# Recognition of a TD and POZ domain protein by a nanobody

The target was TD and POZ domain-containing protein 1 from spiders of the Araneoidea, and the sequence used may represent a single domain.

Target sequence: MLQFMYTADHRDLRWNSACQLYEAADKYEILSLKKICSSFLVSDLSVTNACELLDLFDMHQDADEKQVVQNFILKRDAEVFNSEEWKRFIETNTKLAADTMVLKYKK

Starting nanobody: EVQLQESGGGLVQAGGSLRLSCAASGRTFGIREMGWFRQAPGKEREFVAEILWLSGSTYYADSVKGRFTISRDNAKNTVYLQMNSLKPEDTAVYYCAADRNFDIDPDYWGQGTQVTVSS

In silico complex, binder last:
Amino acid sequence: MLQFMYTADHRDLRWNSACQLYEAADKYEILSLKKICSSFLVSDLSVTNACELLDLFDMHQDADEKQVVQNFILKRDAEVFNSEEWKRFIETNTKLAADTMVLKYKK
Amino acid sequence: EVQLQESGGGLVQAGGSLRLSCAASGRTFGIREMGWFRQAPGKEREFVAEILWLSGSTYYADSVKGRFTISRDNAKNTVYLQMNSLKPEDTAVYYCAADRNFDIDPDYWGQGTQVTVSS
């Protein structure tokens, strides 16, 4: 327990805090803070967190950052589309998943 | 504005090794990935390797997996391509590239460095 706590990735704590702060910044319309949080989250993108971040930006109508996450997903489509996170995402966010996949063929 | 400067190209015998460097300068804040492309005479430019800036995740073209290694020195704002077991078909101009938004076409390009592998 203690060793796991000390070796826990500080990135996970920063990620969760950034998500919470992003949502608070959006709720209270603090645009500069919202941008700082979204930029940090996008810079820490991975195959395992891309679906979560896509949903977050879609939910808060952040079209510019949503497109950046979609670019990442499509660039890494072999890894993302075969991930467990994507399989769950198709089930829980079916339209958003389909809209994202269609982007591969529209341009 | 971001400037990319490659170095380390040259002539090497087949089976040999070479290390390319690419130093980024200017407005480098917000760059999320850097990597290498190459272009052989009469062919289109092709992807070789890239590294994600924050996570350090690496991706390679199938033709270079196991032979090439991309790495990053955060303090020098520099990426490296260690090329081992070089083959004549690795002969090309190697370009450093950088990108902010994970675009298929990178935002910034270096001038290129020639790598020639003799048989």

The site was largely helical. One stretch of the target supplied S39, F40, V42, S43, D44 and the loop residue L45, while another supplied V68, N71, F72 and the basic pair K75 and R76. Residues are numbered sequentially along each chain, not by an antibody convention. All structures and effects on binding were computed predictions, not measurements.

## N101G

The predicted binding change for N101G was a large decrease. In the starting design, N101 of CDR3 lay against target V68 and made a backbone hydrogen bond to target N71. The variant had no reliable pose, perhaps because glycine removed that packing and loosened the loop.

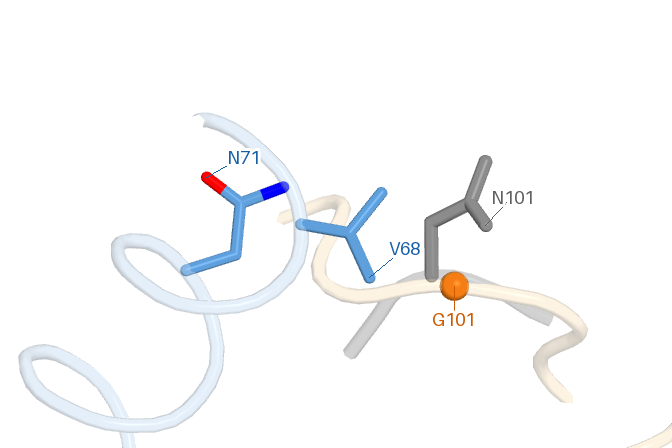
N101G is overlaid on the earlier pose, with the old side chain in gray, the new residue in orange and target V68 and N71 in blue. Throughout, dashed lines are the polar contacts of just the one model drawn; the discussion ignores those that don't recur across predictions.

## L54P

The binder was modified through L54P, and its predicted affinity fell. L54 in CDR2 had rested on target S43 and D44, whereas the proline variant could not be placed with confidence. Proline has a shorter reach and restricts the backbone, and either may have mattered.

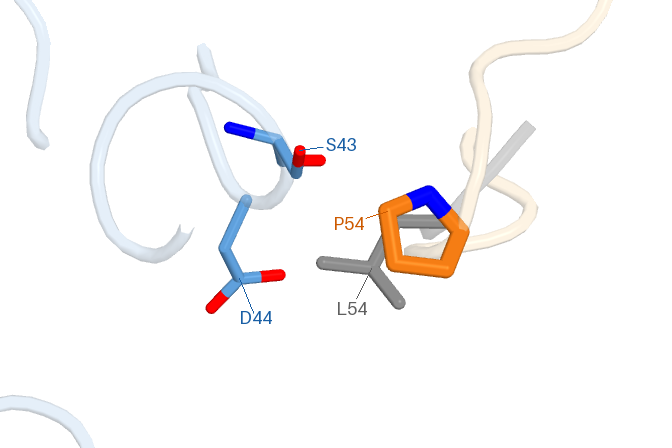
L54P is shown beside target S43 and D44.

## L52E

Against the running best, L52E was predicted to underperform by a wide margin. L52 in CDR2 had only grazed target L45, F72 and R76. No dependable pose emerged for glutamate, whose charge may have been costly beside two hydrophobic residues despite the nearby arginine.

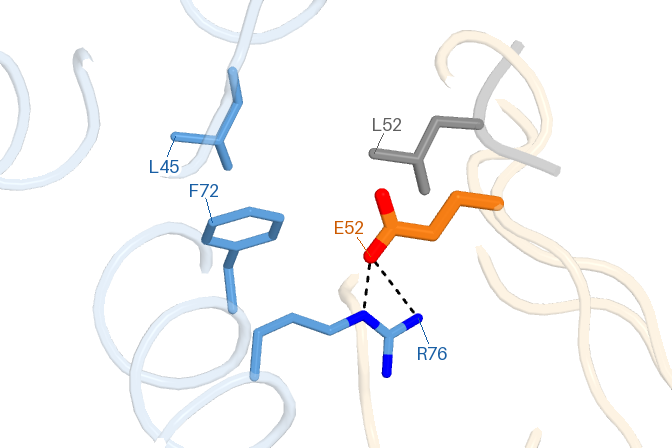
L52E is shown with target L45, F72 and R76.

## Y59D

For Y59D, computed binding decreased sharply. The CDR2 tyrosine had packed against target R76. Aspartate can pair with arginine, but the variant's placement was uncertain. A short, charged side chain may have paid for shedding water without reaching a partner.

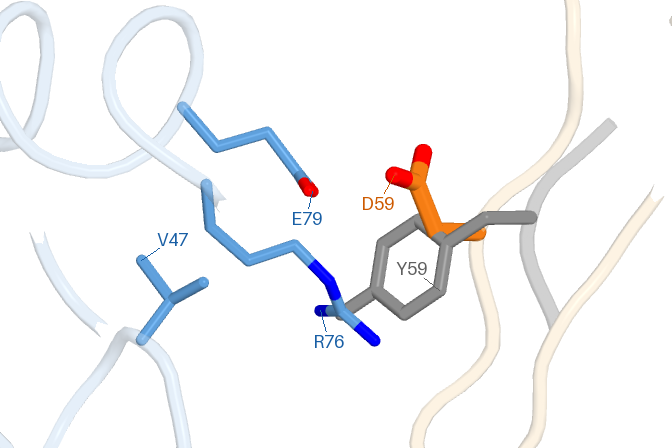
Y59D is shown with target V47, R76 and E79.

## R32Q

With R32Q introduced, modelled affinity fell steeply. R32 in CDR1 had hydrogen-bonded to target S39 and S43 while packing against V42 and S43. Glutamine is shorter, neutral and poorer in hydrogen-bond donors, which may explain why no clear binding mode remained.

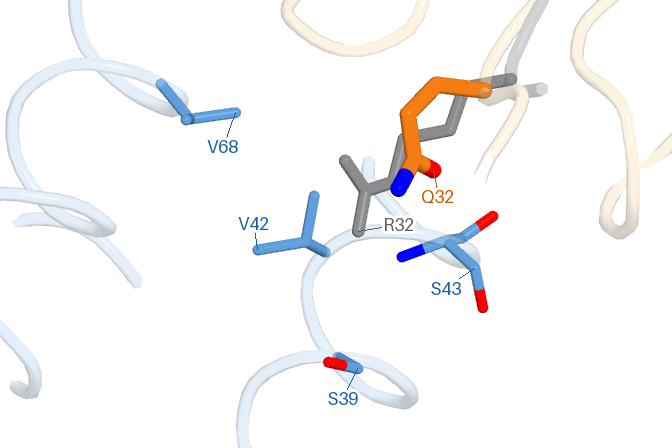
R32Q is shown with target S39, V42, S43 and V68.

## F102S

F102S stood far below the running best in predicted binding. The CDR3 phenylalanine had nestled among target L45, V68, N71 and F72. Serine gave no trustworthy pose and was probably too small and polar to cover this mostly hydrophobic patch.

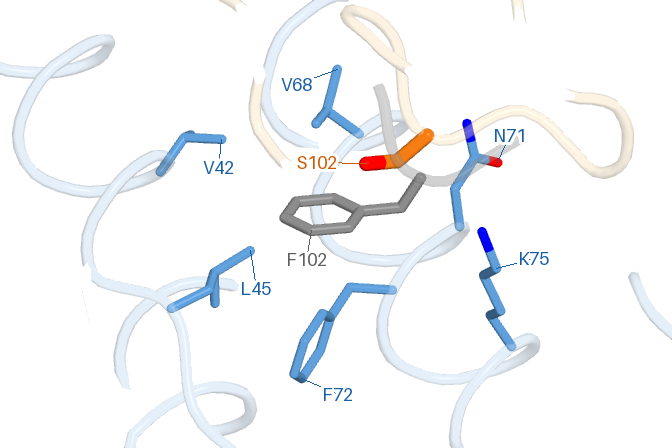
F102S is overlaid on the earlier pose among target V42, L45, V68, N71, F72 and K75.

## L54Y/F102H

The expected change for L54Y/F102H was a large loss of binding. A bulkier residue replaced the leucine beside target S43 and D44, and a smaller, more polar ring replaced the phenylalanine at the hydrophobic patch. The complex was poorly defined, and either mutation could have been responsible.

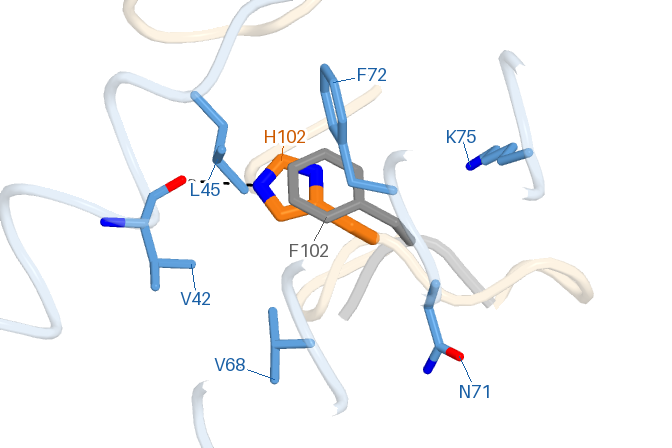
F102H is shown among target V42, L45, V68, N71, F72 and K75.

## R32K/N101Y

When the binder carried R32K/N101Y, its predicted affinity dropped greatly. Lysine kept the charge but lacked the branched guanidinium suited to bridging target S39 and S43, while tyrosine may have crowded target V68. No credible pose was available to test either idea, and the starting design remained the running best.

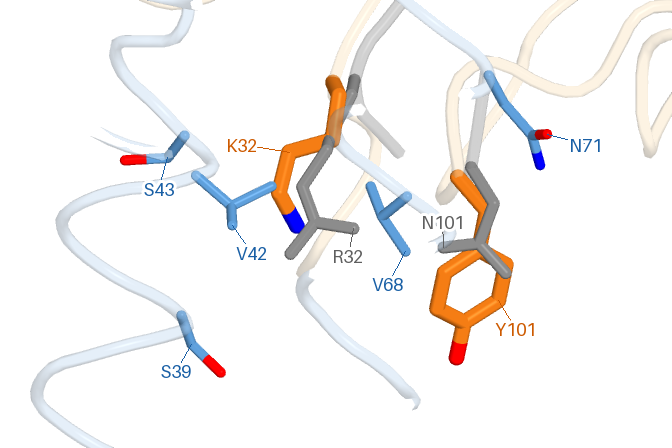
R32K/N101Y is shown with target S39, V42, S43, V68 and N71.

## Y59T/F102Y

Y59T/F102Y was predicted to outperform the running best by far, and both mutations were carried forward. Binder Y102 kept the ring's contacts with target L45, V68, N71 and F72, added packing against V42 and hydrogen-bonded to the V42 backbone. Binder T59 only brushed target R76, and binder E50 in CDR2 lost its packing against that arginine.

The tyrosine hydroxyl offered a plausible explanation, since it anchored the ring to a backbone group while preserving hydrophobic coverage. Neither mutation was tested alone, however, so the gain belonged to the pair.

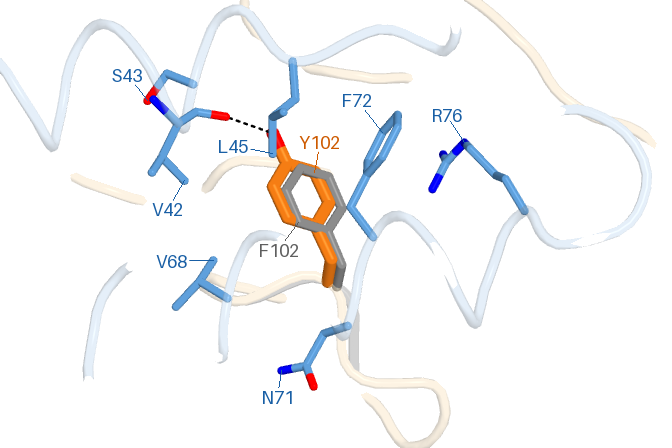
F102Y is shown with target V42, S43, L45, V68, N71, F72 and R76.

## E33Y/N101S

The computed effect of E33Y/N101S was a large decrease in binding from the new running best. E33 in CDR1 had formed salt bridges with target K75 and R76, which neutral tyrosine could not replace. Serine also offered target V68 less surface than asparagine had. Both losses may have contributed, although the variant's pose was too uncertain to tell.

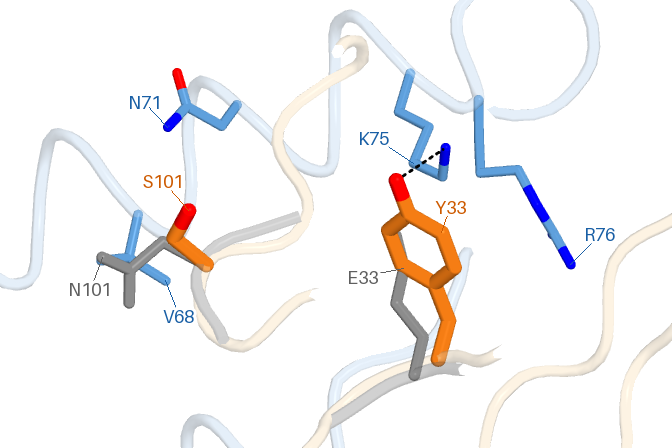
E33Y/N101S is shown with target V68, N71, K75 and R76.

## E33D/D103S

The binder was altered through E33D/D103S, and its predicted affinity held about steady, so the pair was not retained. The shorter D33 kept the salt bridge to target K75 but lost the one to R76. In CDR3, S103 preserved a backbone hydrogen bond to target K75 but gave up the aspartate's bond to N71.

New contacts from CDR2 may have compensated. Binder E50 packed against target K75, while binder L52 packed against target R76 and binder S57 hydrogen-bonded to it.

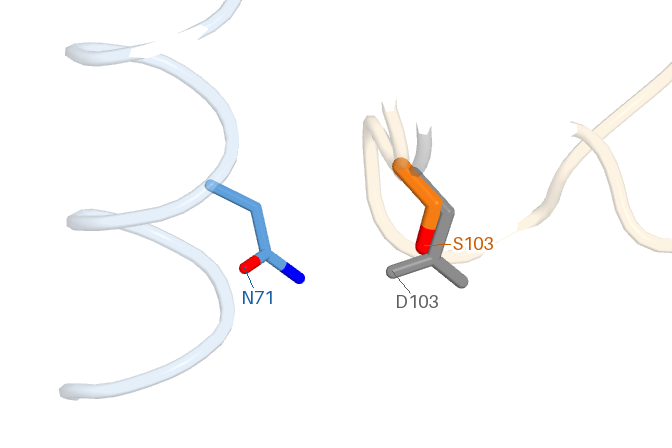
D103S is shown beside target N71.

## D103N

D103N outperformed the running best in predicted binding and was carried forward with Y59T/F102Y. Asparagine kept the backbone hydrogen bond to target K75 but lost the bond to N71, and binder E33 lost its salt bridge to target R76. These contacts did not explain the gain, though a neutral amide may have been cheaper to bury than a carboxylate.

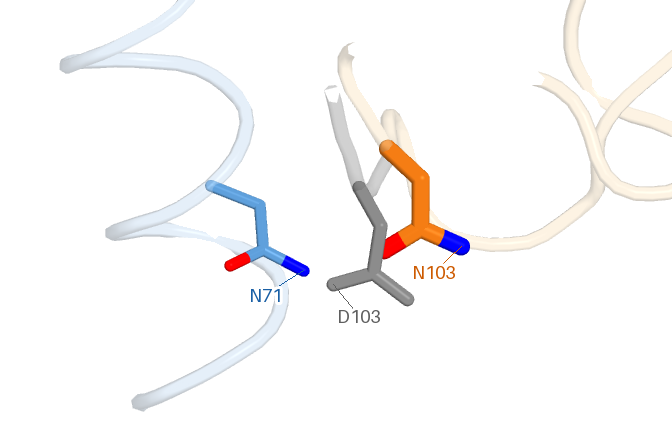
D103N is shown beside target N71.

## E33I/Y102F

For E33I/Y102F, the prediction was a large decrease in binding. Binder I33 touched target K75 but could not form the salt bridge. Binder F102 stayed on the hydrophobic patch while losing both the packing and the hydrogen bond at target V42. Nonpolar contact apparently could not replace these interactions, but their separate costs were unresolved.

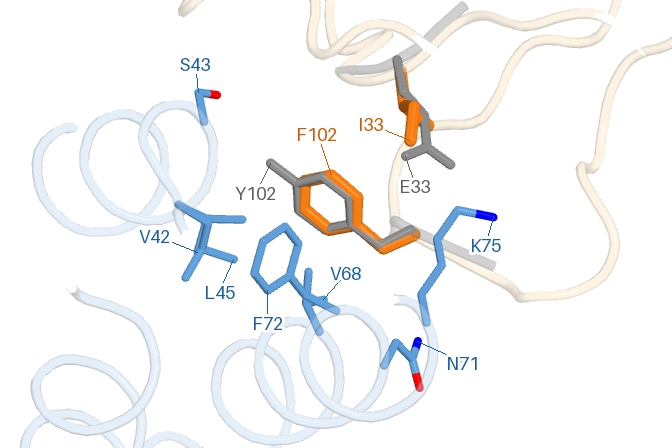
E33I/Y102F is shown with target V42, S43, L45, V68, N71, F72 and K75.

## N101H

On introduction of N101H, modelled affinity fell sharply. Histidine retained the backbone hydrogen bond to target N71 but no longer packed against V68. A new hydrogen bond from binder N103 to target N71 did not make up the difference. Together with the glycine result, this suggested that the fit of asparagine against V68 mattered.

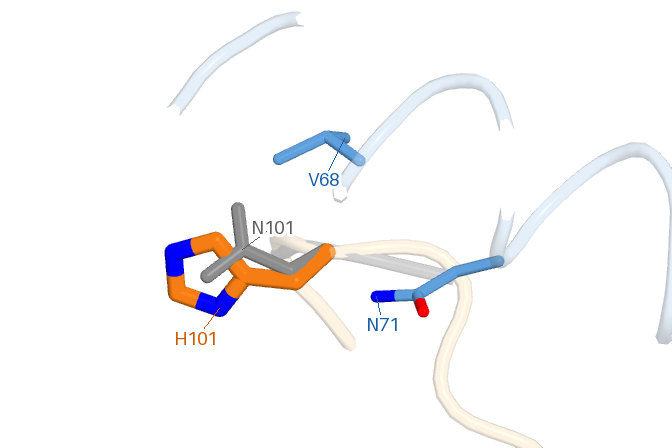
N101H is shown with target V68 and N71.

## R32D/L54N

R32D/L54N was predicted to trail the running best by a long way. Binder R32 had engaged target S39, V42 and S43, and binder L54 by now lay against F40 as well as S43 and D44. The variant lacked a convincing pose. Aspartate probably could not span the two serines, and asparagine would have offered F40 less nonpolar surface, but neither effect was isolated.

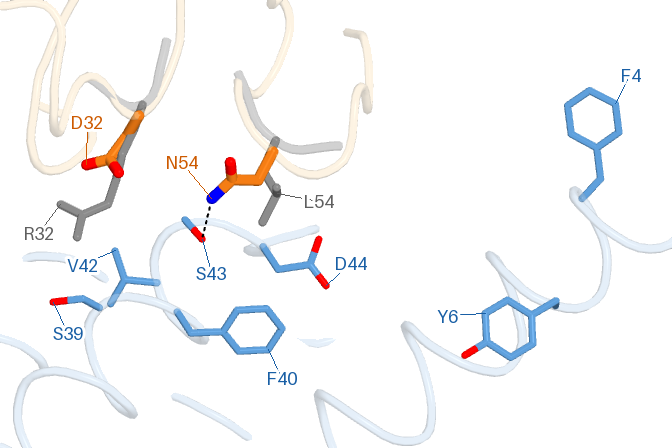
R32D/L54N is shown with target F4, Y6, S39, F40, V42, S43 and D44.

## L52R

The predicted binding change for L52R was a large decrease. Where leucine had lightly touched target L45, F72 and R76, arginine put a positive charge close to R76, making repulsion a likely cause. Glutamate had also fared poorly here, so the position appeared to disfavor charge of either sign.

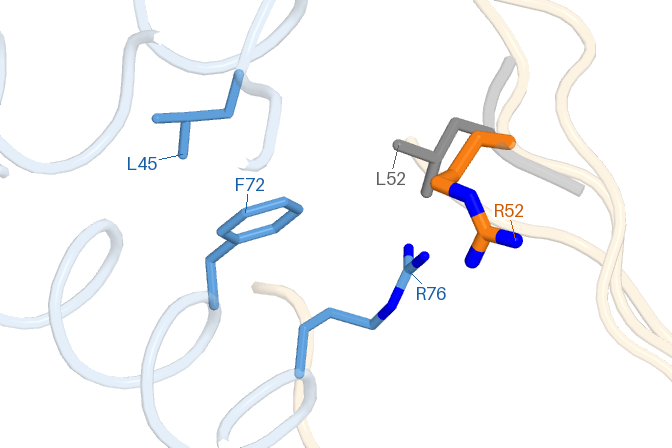
L52R is shown with target L45, F72 and R76.

## The final design: Y59T/F102Y/D103N

The best design overall carried Y59T/F102Y/D103N. It was predicted to bind far better than the starting nanobody, with moderate confidence in the modelled interface.

Final nanobody: EVQLQESGGGLVQAGGSLRLSCAASGRTFGIREMGWFRQAPGKEREFVAEILWLSGSTTYADSVKGRFTISRDNAKNTVYLQMNSLKPEDTAVYYCAADRNYNIDPDYWGQGTQVTVSS

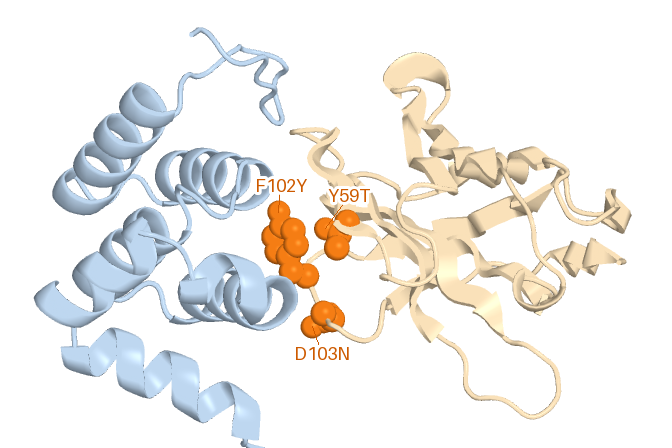
The final complex is shown with the target in pale blue, the binder in pale orange and the side chains from Y59T/F102Y/D103N as orange spheres.

## What the predictions favored

The predictions favored an aromatic ring at binder position 102, covering target L45, V68, N71 and F72. The best version was a tyrosine that also reached the V42 backbone, introduced together with binder T59. On either side, they favored asparagine: binder N101 against target V68, and N103 in preference to aspartate, with its backbone bonded to target K75.

Around this core, acidic side chains at binder positions 33 and 50 complemented target K75, with E50 also pairing with R76. Binder R32 supplied reach and hydrogen-bond donors for target S39 and S43, and binder L54 provided nonpolar packing at target F40, S43 and D44.

The changes to avoid in the binder were charge at 52, proline at 54, aspartate at 59, a small polar residue at 102, and replacement of R32 or N101. Removing the acid at 33 also appeared unfavorable, although that evidence came only from paired mutations.